Side-chain fit in a minibinder designed against a bacterial response regulator

The surface that the binder covers is formed by helical segments and neighbouring loops of a DNA-binding response regulator from Pseudomonadota. It mixes aliphatic and aromatic side chains with charged ones. Every structure and binding effect described here is a computational prediction, not a measurement.

The target sequence is: MPIDAPCHLIQSSSGEAGEIVAKAKILVVEDDENILNLLSAYLESAGHEVVAHQDGYVGYKAALTDTFDICILDVMLPNKSGIEIAEAMRAQSTEIPILFLTALGAEANVLKGVDAGADDYVIKPFSPRELNVRIQAILRRSQMAMANRNDVLEVGSLRLDVEQPNCDVSGHSIQLTPYEHKILRRLVEQPRRILSRGQLITLLYGNDVAVGPKAIDVHVHNIRAKLGDEIGEMIETVRGFGYRFTPASDAGRRAS

The binder, a helical protein of 64 residues, starts as: MLRELREEALRTLERLQAAIRRAEEAERRGKGGFTSEDIEELIELAFELYFPVKRIKEEEEREQ

This is the structural model for those sequences.
């Protein structure tokens, strides 16, 4: 075992070329505490940032409310299976790569995972070295696919992907739910126009609606919280009428 | 099945012990302690040990 590759060369905080090891933020959801701890330790020693959860519902919430470069999901989880998490992510148009951990002889779950849009599978027992190689391959494919897209909306520090429910604010990645993405995109595409709650309900749920306007207020609140003060304040509540996106050049008391 | 699992666990334990001895020998020669690659190898071997042990426990509980 060579000893001339010290851990500090894996650090991602340096901006120096040639010494930077790509750091990924990885969600791991696995109910076996020992597998979770060992896998997390291995991935962290390989230079990754790991967010680890044992519970499927907690993992589900993390996958939908935080940003990750890849999700590693055990299929069999308490309270929400890995398949259910993947299905929910894809239903919200989340394109984060998914790698399933599955048990030997669980062929039906492999087929369900393919239907849910998983990127790869690893069968237990597995080598953490082999798993990391698969992670790197998936990340390379995902980064290349994202780099080839040309449809991005830019307003101030906000960089909003037109097709994927993710954006950047001042270089920090932010994951949106599909509904949040649809609202924000429509607002940003039609700046200074008031969009009524009814129009936004139709956008999200179609014309056959049993959803009250309060649902829109919840989505807008979450958008504002995720985007921070600068961008969040560009989303104006127009009392009695709806919401309006006002770019920074028009924002503020003095510009009006 | 249990016999094969126990033999696999013992082989993996021997490899883990050997890895630790190599790191101790390097430290004695003044090369420092465990490197990050040493740590990755130890974690990998711990994984390889954990799976057969977990299976042994599951098989013994099923056969009560």
């Amino acid at each position: 075992m060579p000893i001339d590759a010290p851990c500090h060369l894996i650090q991602s905080s340096s901006g120096e070329a040639g010494e930077i090891v790509a750091k990924a933020k990885i969600l791991v959801v696995e109910d076996d505490e020992n597998i979770l701890n060992l896998l997390s330790a291995y991935l962290e020693s390989a230079g990754h940032e790991v967010v680890a959860h044992q519970d499927g519902y907690v993992g589900y919430k993390a996958a939908l409310t935080d940003t990750f470069d890849i999700c590693i999901l055990d299929v069999m989880l308490p309270n929400k299976s890995g398949i259910e998490i993947a299905e929910a992510m894809r239903a919200q148009s989340t394109e984060i790569p998914i790698l399933f951990l599955t048990a030997l002889g669980a062929e039906a779950n492999v087929l369900k995972g393919v239907d849910a849009g998983a990127d790869d599978y690893v069968i237990k027992p597995f080598s953490p070295r082999e798993l990391n190689v698969r992670i790197q391959a998936i990340l390379r494919r995902s980064q290349m696919a994202m780099a080839n897209r040309n449809d991005v909306l830019e307003v101030g520090s906000l960089r909003l992907d037109v097709e994927q429910p993710n954006c950047d604010v001042s270089g920090h990645s932010i994951q949106l739910t599909p509904y949040e993405h649809k609202i924000l995109r429509r607002l940003v595409e039609q700046p200074r126009r008031i969009l009524s709650r009814g129009q936004l309900i139709t956008l999200l749920y179609g014309n056959d609606v049993a959803v009250g306007p309060k649902a829109i207020d919840v989505h807008v609140h979450n958008i504002r919280a995720k985007l921070g003060d600068e961008i969040g304040e560009m989303i104006e509540t127009v009392r009695g009428f709806g919401y309006r996106f006002t770019p920074a050049s028009d924002a503020g008391r003095r510009a009006s | 099945m249990l016999r094969e699992l126990r033999e696999e666990a013992l082989r993996t334990l021997e490899r883990l012990q050997a890895a630790i001895r190599r790191a101790e020998e390097a430290e004695r020669r003044g090369k420092g302690g465990f490197t990050s690659e040493d740590i990755e190898e130890l974690i990998e071997l711990a994984f390889e040990l954990y799976f057969p042990v977990k299976r042994i426990k599951e098989e013994e509980e099923r056969e009560q």

The starting binder cannot be placed reliably on the target. Each candidate is built from, and compared with, the best design so far, called the working design. Substitutions always refer to the binder.

The first candidate, bearing E40M and F47M, is predicted to engage the target more tightly than the starting design does. A defined complex appears, with both methionines on the binder's second helix. M40 rests against Y42, S45 and A46 of the target, and M47 against its L38, F126 and P128. Flexible, nonpolar side chains plausibly suit these largely hydrophobic patches better than a charged glutamate and a rigid ring, although their contributions cannot be separated. Both are carried forward.

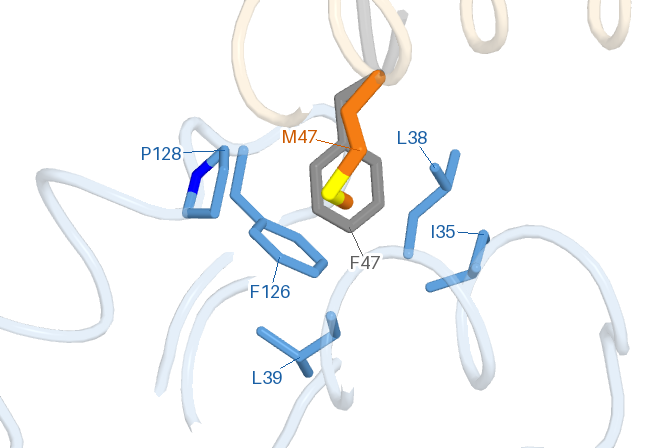
F47M beside target I35, L38, L39, F126 and P128, with the old side chain gray, the new one orange and target residues blue, as in all close-ups. These views use one predicted model apiece and draw its polar contacts as dashes; the discussion ignores those that don't recur across predictions.

In terms of predicted binding, M40Y with A46M makes the binder inferior to the working design. The binder's M40 had covered the target's Y42, S45 and A46, while its own A46 touched target L38. With both side chains enlarged, the arrangement becomes uncertain, perhaps because either one crowds a close fit.

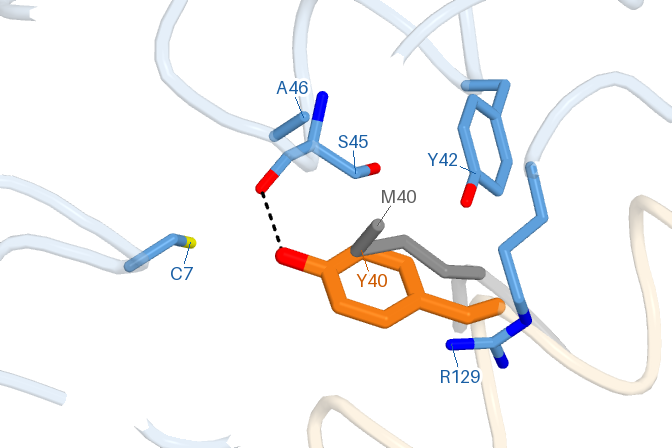
M40Y with target C7, Y42, S45, A46 and R129.

The combination of M40W and Y50L seems, in the model, to hurt binding badly. The binder's Y50 had hydrogen-bonded to target D32 while lying against D32, N34 and I35. Leucine cannot make that bond, and tryptophan puts a broad double ring in place of the slender M40. No dependable complex remains, and either substitution could be responsible.

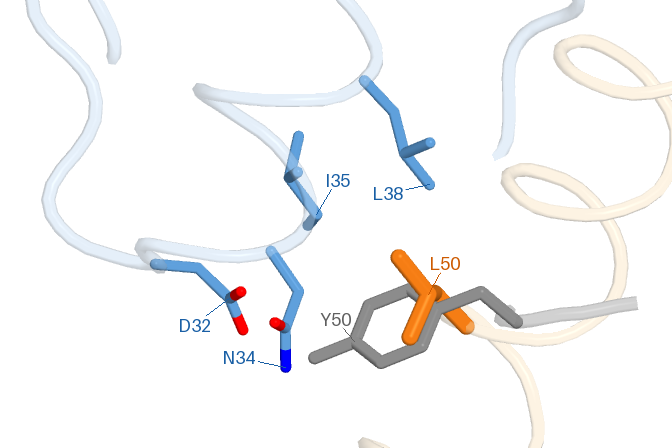
Y50L with target D32, N34, I35 and L38.

With M40F and M47R, interaction with the target is expected to be strongly disfavoured. The binder again has no settled position. Arginine would bring a charge among the target's L38, F126 and P128, where methionine had offered a nonpolar surface, and shielding a charge from water is costly. The ring at position 40 may add to the penalty.

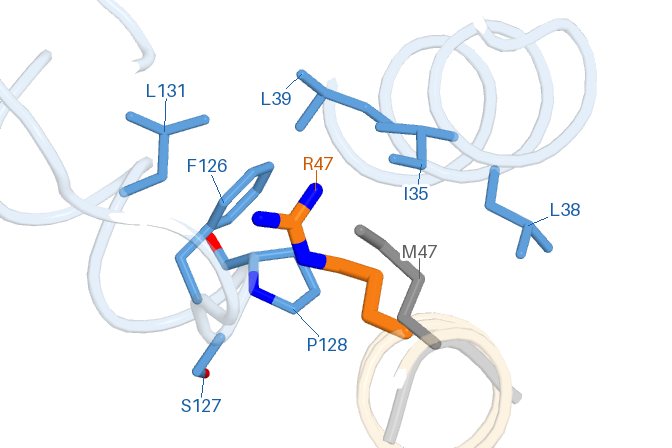
M47R, laid onto the earlier design's pose, with target I35, L38, L39, F126, S127, P128 and L131.

Introducing I43L and Y50F renders the binder less sticky toward the target in the prediction. At position 43, leucine keeps isoleucine's contacts with target A41 and Y42 but no longer reaches L38. F50 still lies against target D32, N34 and I35, but lacks the hydroxyl that bonded to D32. Each substitution gives something up, so this candidate alone cannot assign the cost.

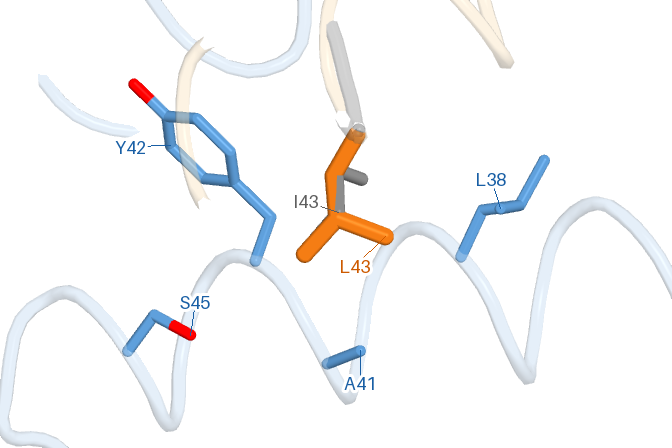
I43L with target L38, A41, Y42 and S45.

If M40Y and F51L are introduced, binding is predicted to weaken sharply. The binder's F51 had spanned target I35 and the loop residues K124, P125 and F126, a reach that the smaller leucine may not match. The complex becomes ill defined, as it has with every aromatic residue tried at position 40, though always alongside another substitution.

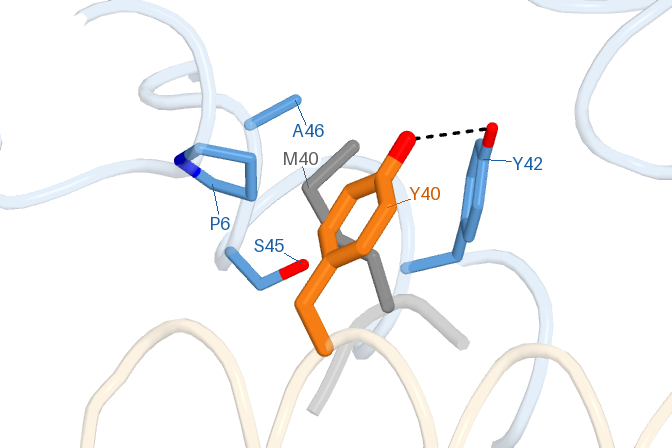
M40Y with target P6, Y42, S45 and A46.

The binder bearing R3E and E44D is modelled as engaging the target more tightly than the working design does. Position 3, in the first helix, makes no lasting contact in either form. E44 had a hydrogen bond to target S127, contact with P128 and R129, and a salt bridge to R129; the shorter D44 instead hydrogen-bonds to the backbone of R129. Meanwhile the binder's M47 gains contact with target I35 and L39. The shorter acid may let the helix settle closer, repaying the lost salt bridge, though R3E could contribute indirectly. Both substitutions join the working design.

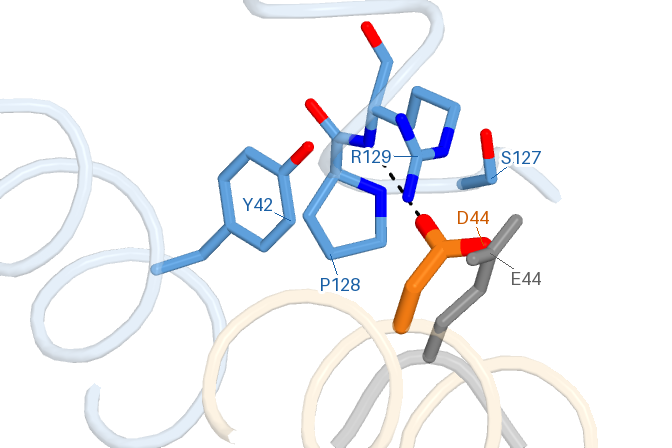
E44D with target Y42, S127, P128 and R129.

For computed binding, S36F with I43M leaves the binder far inferior to the working design. Position 36, early in the second helix, exchanges a contact with target I10 for one with S45. M43 touches target A41 and Y42 but misses L38, which isoleucine reached. These modest shifts do not readily explain so large a loss.

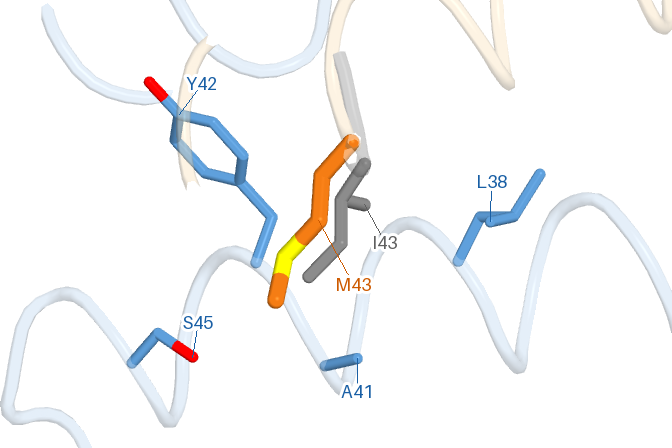
I43M with target L38, A41, Y42 and S45.

The I43L substitution on its own seems to help predicted binding. As before, leucine meets target A41 and Y42 and gives up L38, so the contacts offer no explanation. Leucine generally suits a helix better than the beta-branched isoleucine, which may matter here. The result also points to Y50F as the likelier cause of the earlier loss, although the working design has changed in between. L43 is retained.

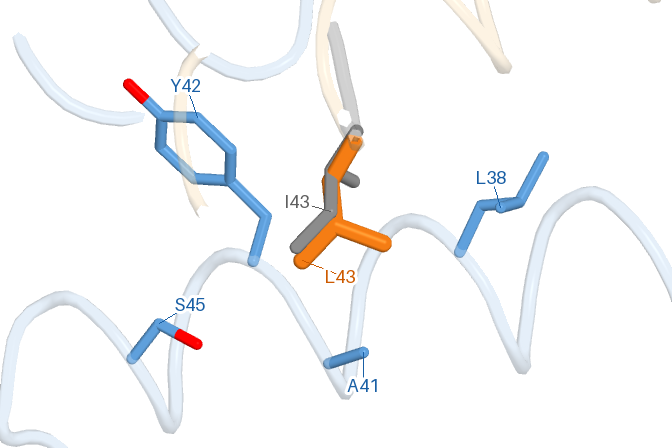
I43L with target L38, A41, Y42 and S45.

Under the G33P and F34P variant, interaction with the target is expected to be favoured. Both positions lie in the loop between the binder's helices and make no persistent contact with the target before or after. Prolines restrict the backbone and may steady this loop, but that is an inference the contacts cannot support. The pair is carried forward.

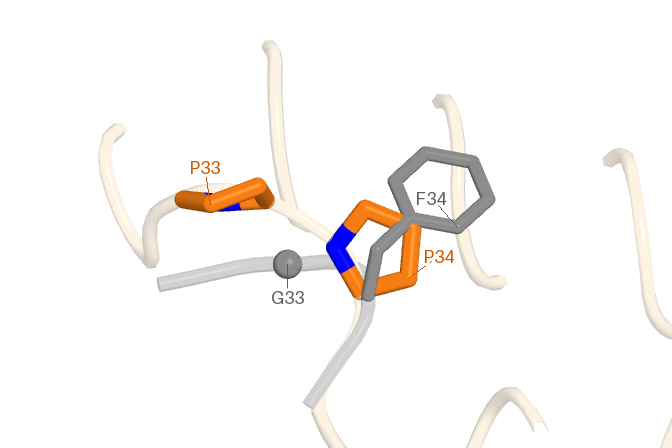
G33P and F34P, with no target residue close enough to be drawn.

Together, E41R and F51L render the modelled binder less sticky toward the target. The binder's E41 had only grazed target R129, and arginine there makes no sustained contact. L51 keeps target I35 and P125 but loses K124 and F126, while the binder's M47 loses target L39. The phenyl ring probably covers this loop more fully than leucine can, though placing a positive charge near R129 may also cost something.

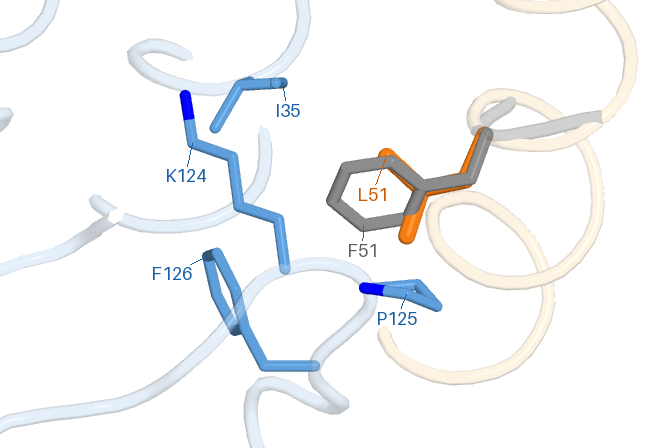
F51L with target I35, K124, P125 and F126.

If P52A and E63Q are introduced, predicted binding improves. Neither position, both in the second helix, holds a contact with the target in either form. Proline interrupts a helix's backbone hydrogen bonding, so alanine may regularise the segment carrying the binder's Y50 and F51, but its effect is not separated from that of E63Q. Both are kept.

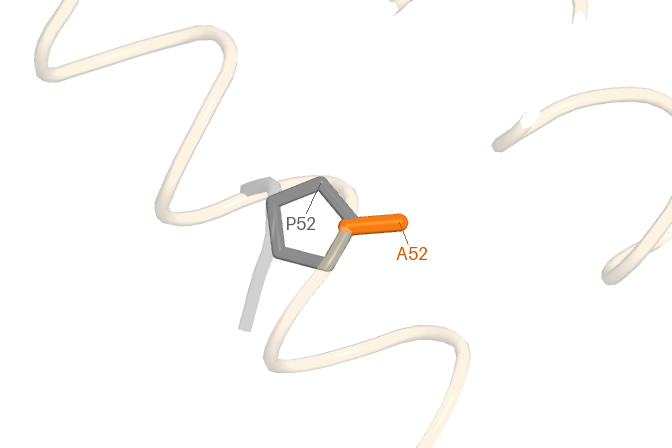
P52A, with no target residue close enough to be drawn.

The binder bearing D44I and Y50L is predicted to engage the target less tightly than the working design does. I44 lies against target Y42 and R129 but forfeits the backbone hydrogen bond. L50 touches target N34, I35 and L38 and loses the bond to D32. Elsewhere, the binder's K54 picks up target I35 and its M47 loses F126. The new nonpolar contacts apparently fail to repay the lost polar anchors.

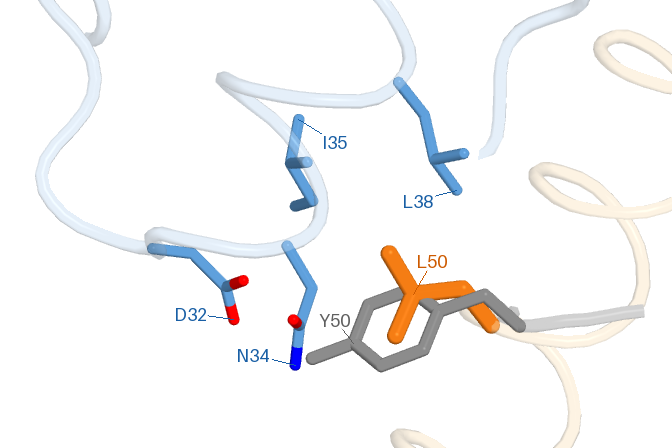
Y50L with target D32, N34, I35 and L38.

In terms of modelled binding, D44N with M47H makes the binder far inferior to the working design. N44 preserves the bond to the backbone of target R129 and adds contact with Y42, but carries no charge. H47 retains target L38, F126 and P128 and even bonds to the backbone of F126, yet loses I35 and L39. The binder's A46 also parts from target L38. A polar ring plausibly fills this hydrophobic site poorly, although D44N may share the responsibility.

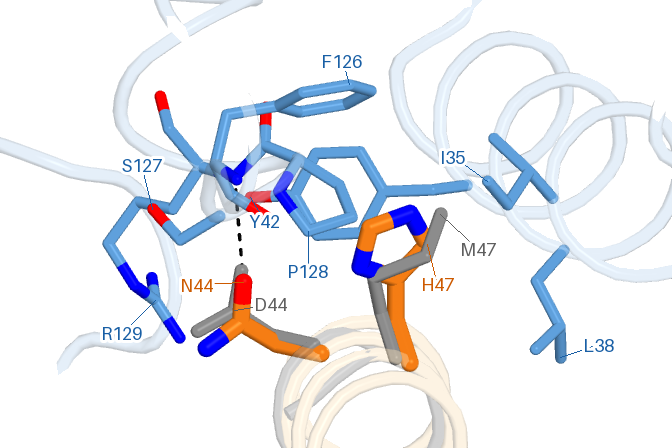
M47H and D44N with target I35, L38, Y42, F126, S127, P128 and R129.

The pairing of Y50S and F51R seems to hurt computed binding severely. Serine is probably too short to replace tyrosine's bond to target D32, and arginine puts a charge where F51 covered target I35, K124, P125 and F126. With both rings gone, the model finds no convincing placement for the binder.

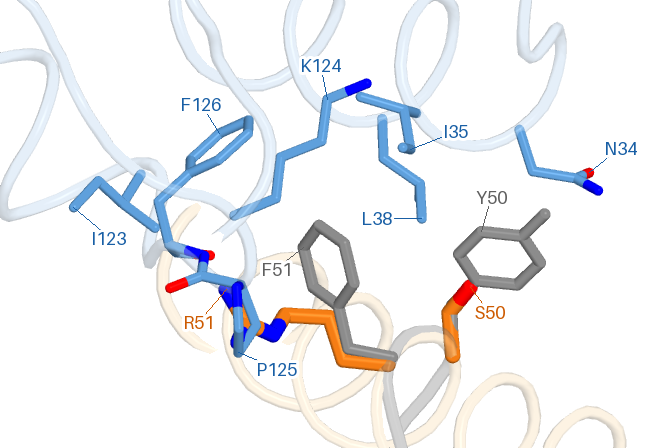
Y50S and F51R, laid onto the earlier design's pose, with target N34, I35, L38, I123, K124, P125 and F126.

With L43M and M47F, interaction with the target is expected to be strongly disfavoured. Both new residues touch the same target residues as their predecessors, and the only contact lost is between the binder's A46 and target L38. The contacts therefore explain little. A rigid ring at position 47 may hold the helix slightly away, but methionine at position 43 has also appeared in another large loss.

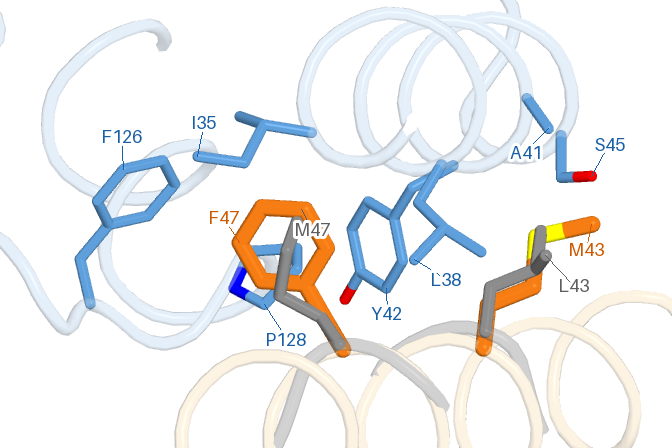
M47F and L43M with target I35, L38, A41, Y42, S45, F126 and P128.

The best design overall carries R3E, G33P, F34P, E40M, I43L, E44D, F47M, P52A and E63Q. It is predicted to bind far better than the starting design, through a confidently modelled interface.

Its sequence is: MLEELREEALRTLERLQAAIRRAEEAERRGKGPPTSEDIMELLDLAMELYFAVKRIKEEEERQQ

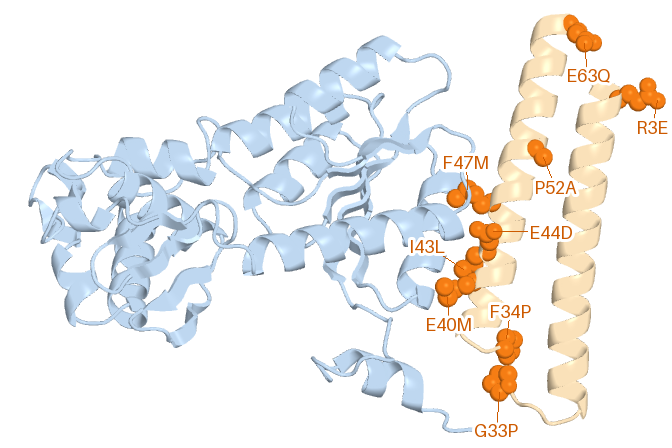
The whole final complex, with the target pale blue, the binder pale orange and the side chains that differ from the start as orange spheres.

Against this target, the predictions favour a single binding helix with a nonpolar centre and polar anchors at its edges. Binder position 47 suits a flexible methionine among target I35, L38, L39, F126 and P128. Methionine at 40 and leucine at 43 cover the region around target Y42, a small alanine at 46 sits against L38, and phenylalanine at 51 spans I35 and the K124 to F126 loop. Aspartate at 44 bonds to the backbone of target R129, while tyrosine at 50 and lysine at 54 meet target D32 through a hydrogen bond and a salt bridge. Away from the interface, the favoured designs have prolines in the connecting loop and none in the binding helix.

The predictions argue against aromatic residues at 40, methionine at 43, rings or charge at 47, and the loss of the aspartate at 44, the tyrosine at 50 or the ring at 51. Because these warnings all come from paired substitutions, each is a tendency rather than an isolated effect.